We began with a 94-residue minibinder that laid two helices against a HicA family toxin, from a type II toxin-antitoxin system of a Chloroflexia bacterium.

The target: MNPRQTLAKARNNPPDVRFSDLLGLVVALGWQPQRVTGSHRMFEHPLGAQRLNLQPRKDRKAKPYQVRQVLDEIDKFGLTLED

The starting design: HNYLSAKEAKELIKEVFDNFDEQFVEIKGMINKAKSLELLKQYRKDILKMIDNDRFVLSSKVDPSDFEKRVKEVEKKFDKALDERFKEVEKLNQ

Structure prediction before any mutation:
């Protein structure tokens, strides 16, 4: 799923977002991967958006509160996807 | 940036602390397998960043009085596991 489709799904139904799609979205928005610690994927953003620590649910979907965190940071910092 | 309703706050707190419980189980297993002090020092740094992330998720939406004590309890659980393994690894390296 491309990042634009993932963003739309995240806004409409956070619990339905796949973890791999969330990873693709945050990278497309400028978050840069850091160390991997077990199942934890850490990211930092060069514009100062909040660091992320993302983990999947057992069903390979993203945790809804983490999807909402990403959406909040997108809105707070005005992050956009390239056209 | 208003705080959530009491019901919404309880739900977010539950989501965050359920995630801490899952993280503790996984990371404690990783700690107990670590055989170098340097790896344990790196885990401590990673854990602090992880906890600070979820504290941030809560801090703009929930009154600190509803979560900060529990976050400190989570910090203590991780610190205890790290300190115990650090001592074991020190003995292994003697």
């Amino acid at each position: 799923m491309n990042p634009r489709q993932t963003l739309a799904k995240a806004r409409n139904n956070p619990p339905d977002v796949r973890f791999s799609d969330l990873l693709g979205l945050v990278v497309a928005l400028g978050w840069q991967p850091q160390r991997v610690t077990g199942s934890h994927r850490m990211f930092e953003h060069p514009l100062g958006a909040q660091r992320l620590n993302l983990q999947p649910r057992k069903d390979r979907k993203a945790k809804p509160y983490q999807v909402r965190q990403v959406l909040d940071e997108i809105d707070k910092f005005g992050l956009t996807l390239e056209d | 940036h208003n705080y959530l309703s009491a019901k919404e706050a309880k739900e977010l707190i539950k989501e965050v602390f359920d995630n801490f419980d899952e993280q503790f189980v996984e990371i404690k297993g990783m700690i107990n397998k670590a055989k170098s002090l340097e790896l344990l020092k790196q885990y401590r740094k990673d854990i602090l960043k992880m906890i600070d992330n979820d504290r941030f998720v809560l801090s703009s939406k929930v009154d600190p009085s509803d979560f900060e004590k529990r976050v400190k309890e989570v910090e203590k659980k991780f610190d205890k596991a790290l300190d115990e393994r650090f001592k074991e690894v020190e003995k292994l390296n003697q």

The binder's first helix ran from the target's Tyr65 to its loop at Gly38 and Ser39. The second crossed the target's strands, from Arg35 past Met42 and Asn53, and reached back to Tyr65. Salt bridges tied the binder to the target's Arg35, Lys63, Arg68 and Asp72.

All structures and outcomes here were computed, so experiments might tell a different story. Each round made substitutions in the template, the best binder so far, and was judged against it.

## Round 1

Predicted binding after Asn19→His, Asp54→Asn and Phe56→Arg deteriorated sharply. Position 19 lost its hydrogen bond to the target's Lys63, and position 54 stopped packing on the target's Tyr65. Both still hydrogen-bonded to that tyrosine, so the contacts only partly explained the fall.

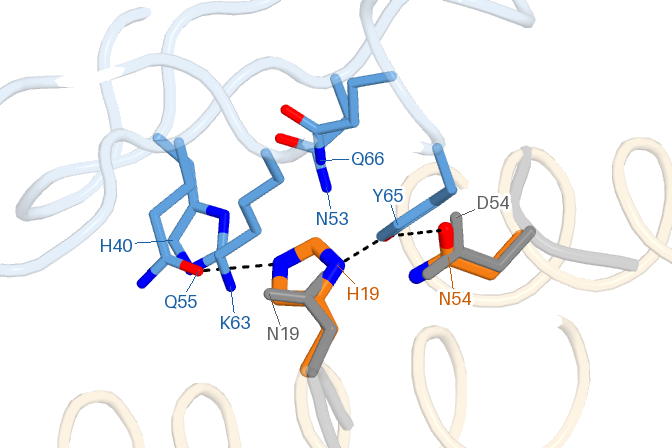
Asn19→His and Asp54→Asn near the target's Gln55, Lys63 and Tyr65, with old side chains gray, new ones orange and target residues blue. Here and below, any dashes link polar atoms that lie close in one sampled model; some don't hold up in repeat predictions, and the text doesn't count them.

## Round 2

Under Glu26→His and Met30→Gln, the modelled interface became much weaker. Glu26 had hydrogen-bonded to the target's Ser39 and His40, while Met30 had rested on its Thr37 and Gly38. Both replacements only grazed this region, suggesting that the hold on the loop mattered.

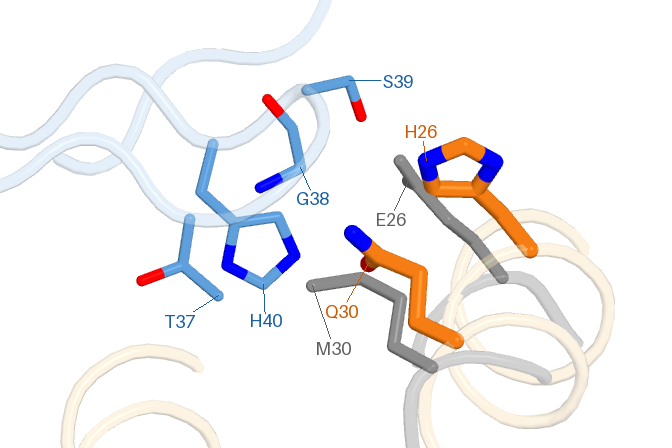
Glu26→His and Met30→Gln beside the target's Thr37, Gly38, Ser39 and His40.

## Round 3

The model suggested that Lys49→Ser, Asp54→Glu and Lys61→Met left affinity far lower than before. The original residues had engaged the target's Met42 and Arg51, Tyr65, and Asp72, respectively. The variant could not be placed reliably, so its new contacts were unknown.

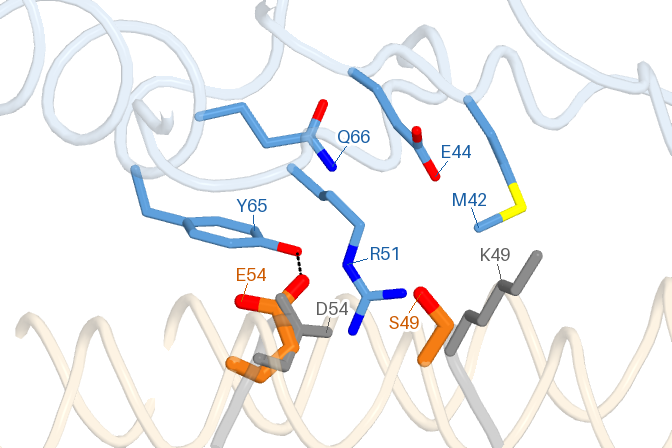
Asp54→Glu and Lys49→Ser with the target's Met42, Arg51 and Tyr65.

## Round 4

With Met50→Glu and Phe56→His, computed binding appeared greatly diminished. Position 56 still touched the target's Gln50, and Glu50 even added hydrogen bonds to the target's His40 and Asn53. Perhaps those bonds could not repay the cost of stripping water from a charge where methionine had packed.

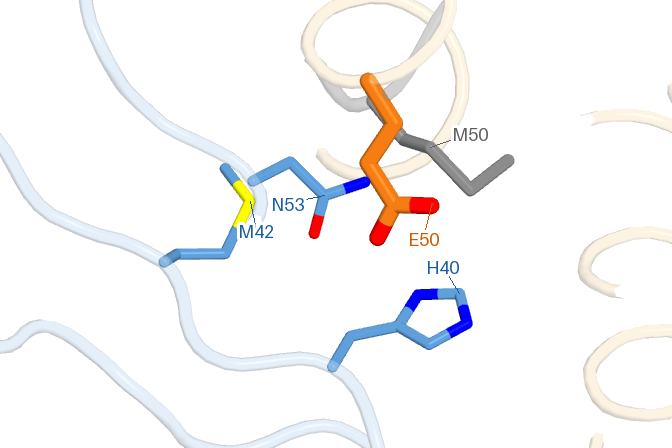
Met50→Glu among the target's His40, Met42 and Asn53.

## Round 5

Predicted binding fell steeply after Leu12→Ile and Glu22→His. Leu12 had leaned on the target's Tyr65, and Glu22 had paired with its Lys63. No dependable pose emerged; either the altered branching or the missing negative charge might have been responsible.

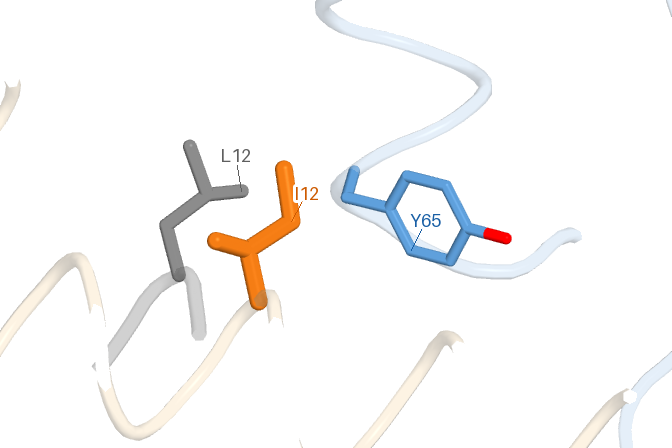
Leu12→Ile next to the target's Tyr65.

## Round 6

Under His1→Asn, Lys49→Trp and Ser60→Glu, the modelled interface became stronger. Lys49 had packed on the target's Met42 and Arg51, and the broad tryptophan ring extended that cover to its Leu52 and Asn53. Unlike serine, Glu60 reached the target, forming a salt bridge with Lys76 despite the like-charged Glu73 nearby. Position 1 made no lasting contact either way. Both interface gains plausibly helped, and all three substitutions entered the template.

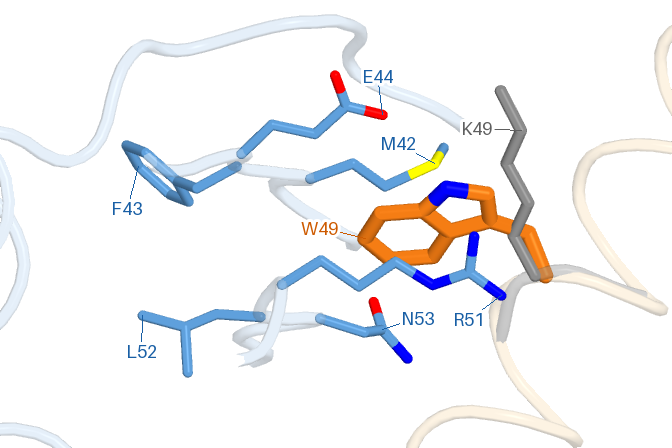
Lys49→Trp against the target's Met42, Arg51, Leu52 and Asn53.

## Round 7

The model put affinity lower than before with Asp46→Glu and Phe56→Ile. The longer acid kept its bonds to the target's Arg35 and Thr37 but no longer packed on its Met42, and the binder's Tyr43 slipped off that threonine. Ile56 still met the target's Gln50. Looser packing may have been the cost.

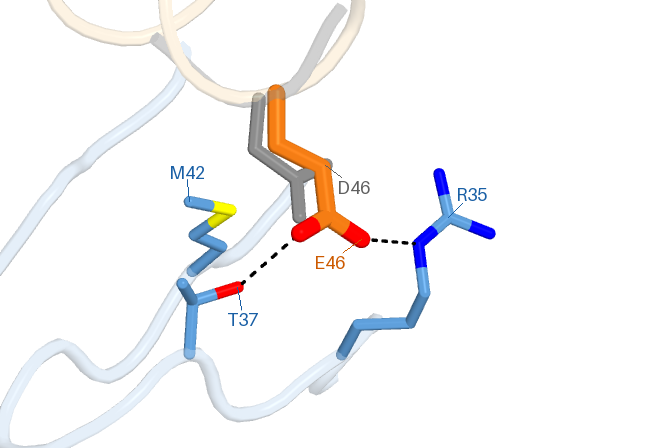
Asp46→Glu with the target's Arg35, Thr37 and Met42.

## Round 8

In the presence of Glu22→Ile and Trp49→Tyr, computed binding appeared diminished. Isoleucine gave up the salt bridge to the target's Lys63. Tyrosine hydrogen-bonded to the target's backbone at Phe43 and Leu52 but stopped packing on Leu52, and the new bonds apparently did not offset the losses.

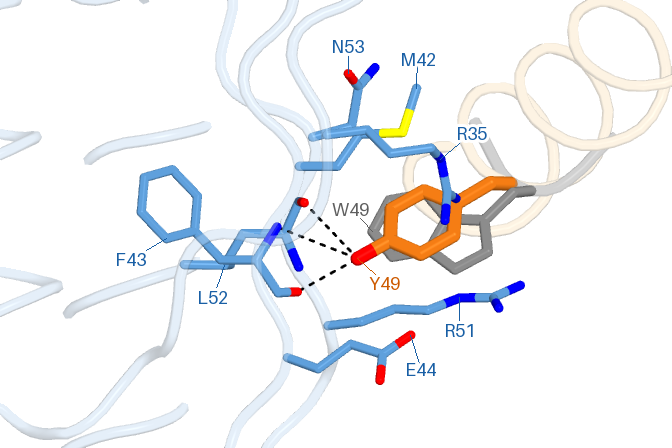
Trp49→Tyr beside the target's Met42, Phe43, Arg51 and Leu52.

## Round 9

Predicted binding after Glu26→Gln and Glu60→Ile deteriorated badly, leaving no trustworthy pose. This pair removed the charges that had faced the target's Ser39 and His40 at one end of the interface and its Lys76 at the other. Their separate costs were unresolved.

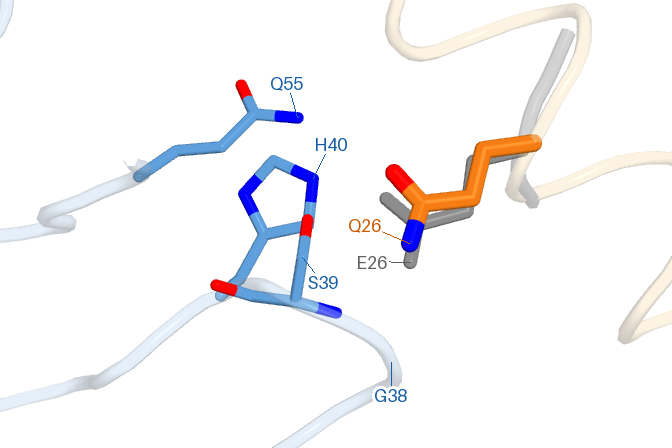
Glu26→Gln, laid onto the earlier design's pose, near the target's Gly38, Ser39, His40 and Gln55.

## Round 10

Val16→Ile, Glu22→Tyr and Glu60→Val made the modelled interface far weaker, and its geometry was uncertain. The acids that had paired with the target's Lys63 and Lys76 were gone, and the extra bulk at position 16 may have crowded the target's Tyr65.

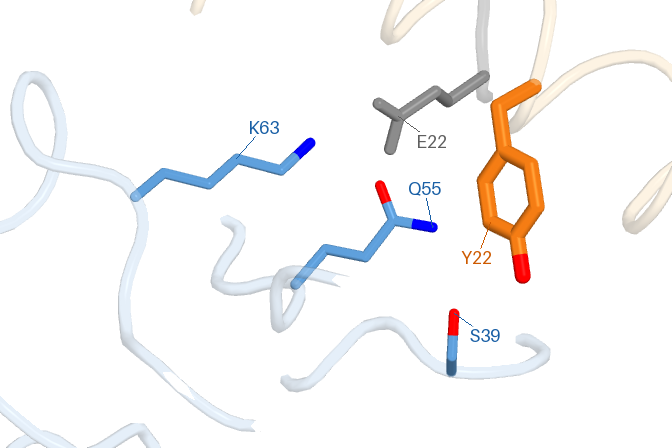
Glu22→Tyr near the target's Ser39, Gln55 and Lys63.

## Round 11

The model suggested that Asn19→Ala and Gln42→Leu left affinity about where it was, and the template stayed. Alanine lost the hydrogen bonds to the target's Lys63 and Tyr65 yet still packed on both, hinting that those bonds were dispensable. Leucine lay against the target's Arg35, as glutamine had.

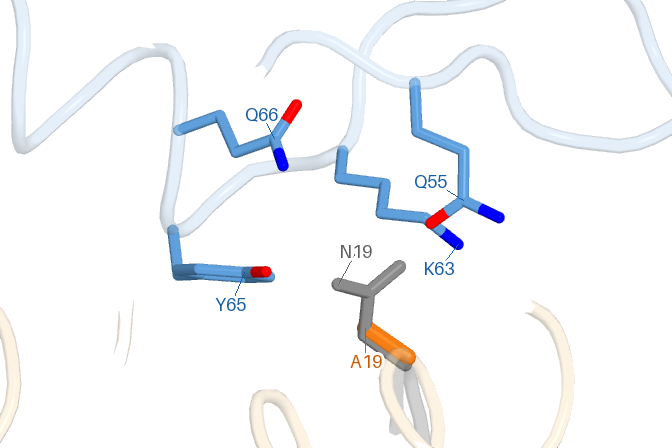
Asn19→Ala with the target's Gln55, Lys63, Tyr65 and Gln66.

## Round 12

With Asp52→Asn and Glu60→Asp, computed binding appeared reduced. Position 52 lost only a glancing touch on the target's Arg51. Asp60 kept the charge but lost the salt bridge to the target's Lys76, probably because it was one carbon too short.

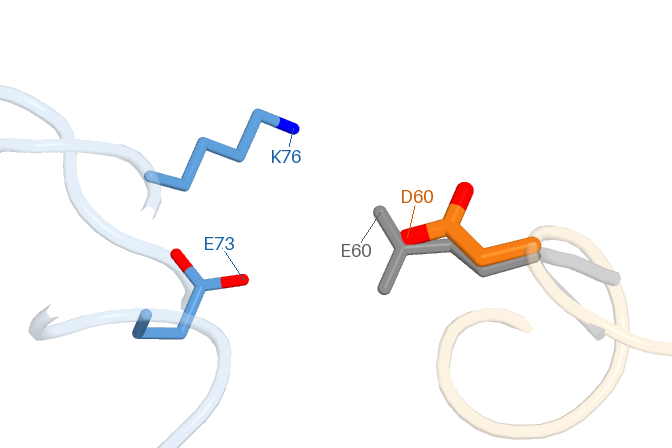
Glu60→Asp with the target's Glu73 and Lys76.

## Round 13

Predicted binding after Tyr43→Leu, Asn53→Gly and Phe56→Tyr remained comparable, so the template stood. Leucine drew back from the target's Thr37, and glycine gave up hydrogen bonds to its Gln50 and Gln69. Tyr56 kept a ring on that Gln50 and added a hydrogen bond to the target's Lys76, possibly balancing the losses.

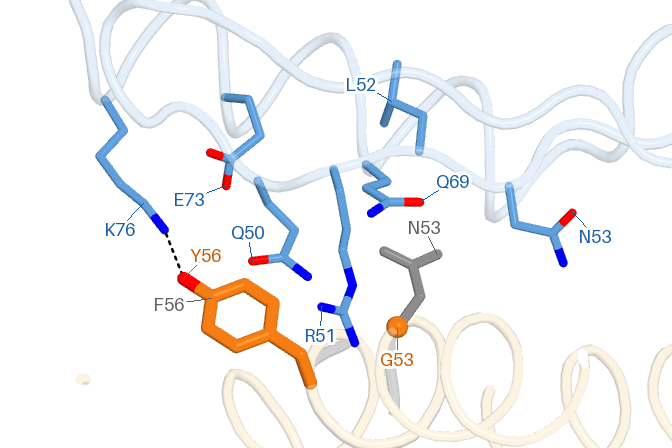
Asn53→Gly and Phe56→Tyr near the target's Gln50, Arg51, Gln69 and Lys76.

## Round 14

Under Met30→Arg, Gln42→Ala and Asp54→Ser, the modelled interface became neither stronger nor weaker, and none was kept. Arg30 held the target's Gly38 but not Thr37, Ala42 left its Arg35, and Ser54 only brushed its Tyr65. The binder's Trp49 shifted from the target's Leu52 toward Gln34 and Glu44, which may have compensated.

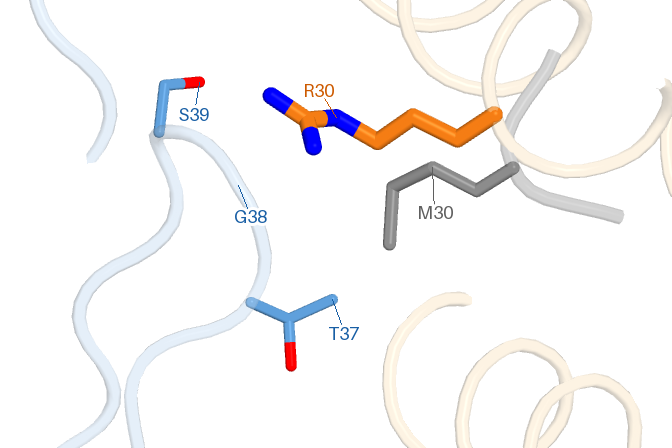
Met30→Arg beside the target's Thr37, Gly38 and Ser39.

## Round 15

The model suggested that Ile27→Leu and Gln42→Ile left affinity higher than before, and both joined the template. Their own contacts hardly changed: position 27 still skimmed the target's His40, and position 42 still packed on its Arg35. Elsewhere, the binder's Gln23, Asp46 and Trp49 gained contacts with the target's Gln55, Asn53 and Gln34, respectively, while the binder's Glu26 and Asn53 lost some. The helices may simply have settled into a better fit.

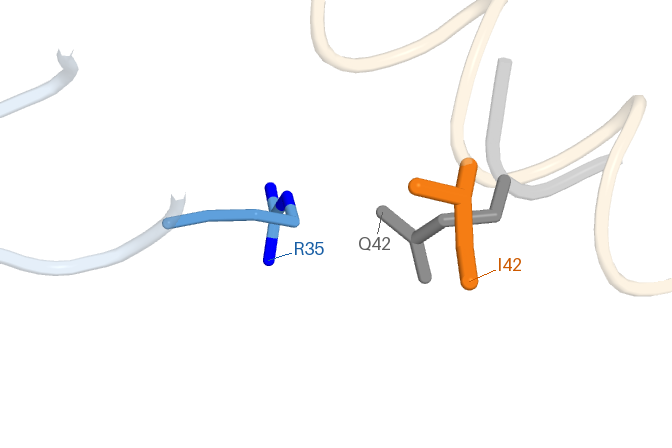
Gln42→Ile against the target's Arg35.

## Round 16

In the presence of Trp49→Phe and Asn53→Ile, computed binding appeared diminished. Tryptophan had spread across the target's strands and hydrogen-bonded to its Leu52 backbone; the smaller phenylalanine, with no ring donor, retained only Met42 and Arg51. Ile53 traded a hydrogen bond to the target's Gln69 for packing nearby, seemingly too little in return.

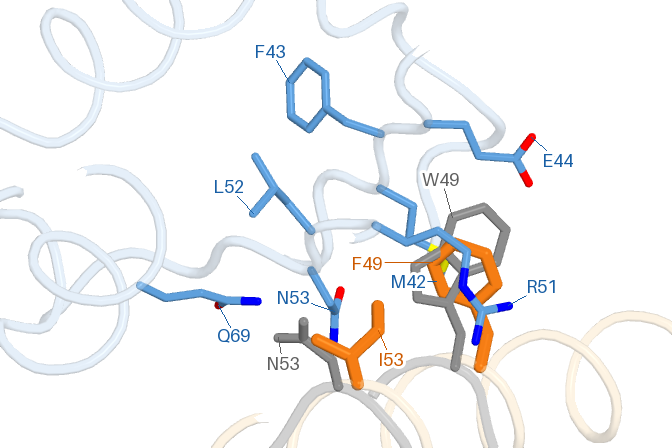
Trp49→Phe and Asn53→Ile with the target's Met42, Arg51, Leu52, Asn53 and Gln69.

## Round 17

Predicted binding dropped drastically after Asn19→Tyr, Leu27→Arg and Lys61→His, and the pose was unreliable. Tyrosine may have been too large for the space by the target's Lys63 and Tyr65. Arginine also brought a charge near the target's His40, and histidine replaced the partner of its Asp72.

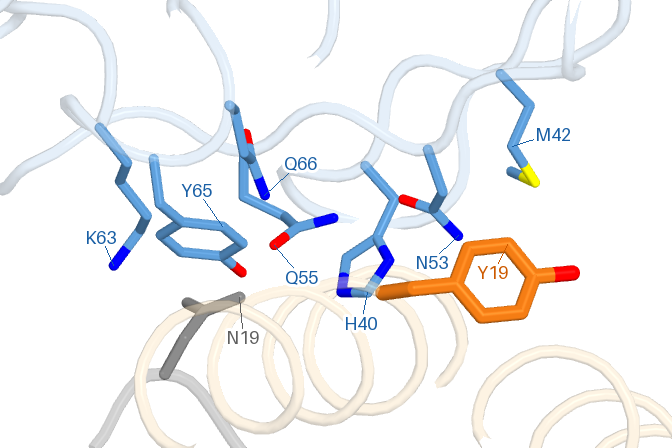
Asn19→Tyr, laid onto the earlier design's pose, near the target's His40, Gln55, Lys63 and Tyr65.

## Round 18

Under Glu15→Asp, Lys45→Gly and Glu60→Phe, the modelled interface became much weaker. Asp15 stayed on the target's Tyr65 but lost the salt bridge to Arg68, and Phe60 lost the one to Lys76. Glycine removed a like charge near the target's Arg35, though it may also have loosened the binder's helix.

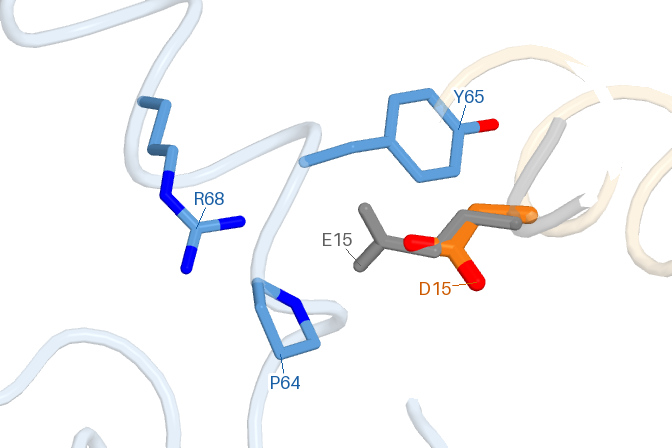
Glu15→Asp with the target's Pro64, Tyr65 and Arg68.

## What the predictions favor

The best design came from round 15 and carried His1→Asn, Ile27→Leu, Gln42→Ile, Lys49→Trp and Ser60→Glu. It had a confidently modelled interface and was predicted to bind far better than the start.

Its sequence: NNYLSAKEAKELIKEVFDNFDEQFVELKGMINKAKSLELLKIYRKDILWMIDNDRFVLSEKVDPSDFEKRVKEVEKKFDKALDERFKEVEKLNQ

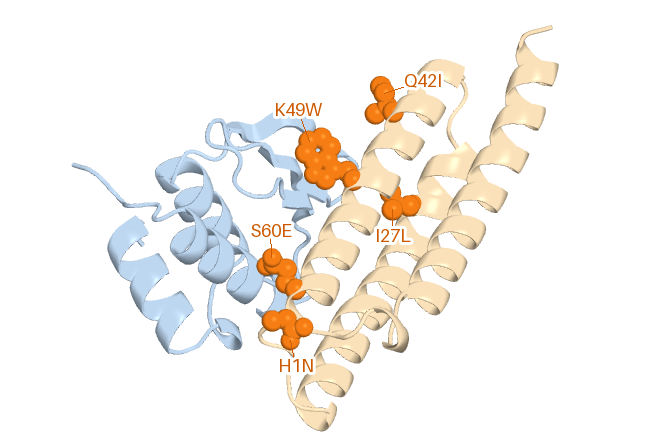
The whole final complex, with the target pale blue, the binder pale orange and side chains that differ from the start as orange spheres.

Because substitutions always came in groups, lessons about single positions are inferences. The predictions favor tryptophan at binder position 49, covering the target's strands, with Met50 against the target's His40 and an aromatic ring at 56 on its Gln50. Around the target's Tyr65, they favor the binder's Leu12 and Val16, and compact side chains at 19 and 54.

They also favor charges of the right length: the binder's Glu15, Glu22, Asp46, Glu60 and Lys61 facing the target's Arg68, Lys63, Arg35, Lys76 and Asp72, respectively, with binder Glu26 hydrogen-bonded to the target's Ser39. Binder positions 30, 42, 43 and 53 seem more forgiving, at least in some combinations. What the predictions discourage is removing or resizing those paired charges, shrinking the ring at 49, putting a ring at 19, or placing an acid at 50.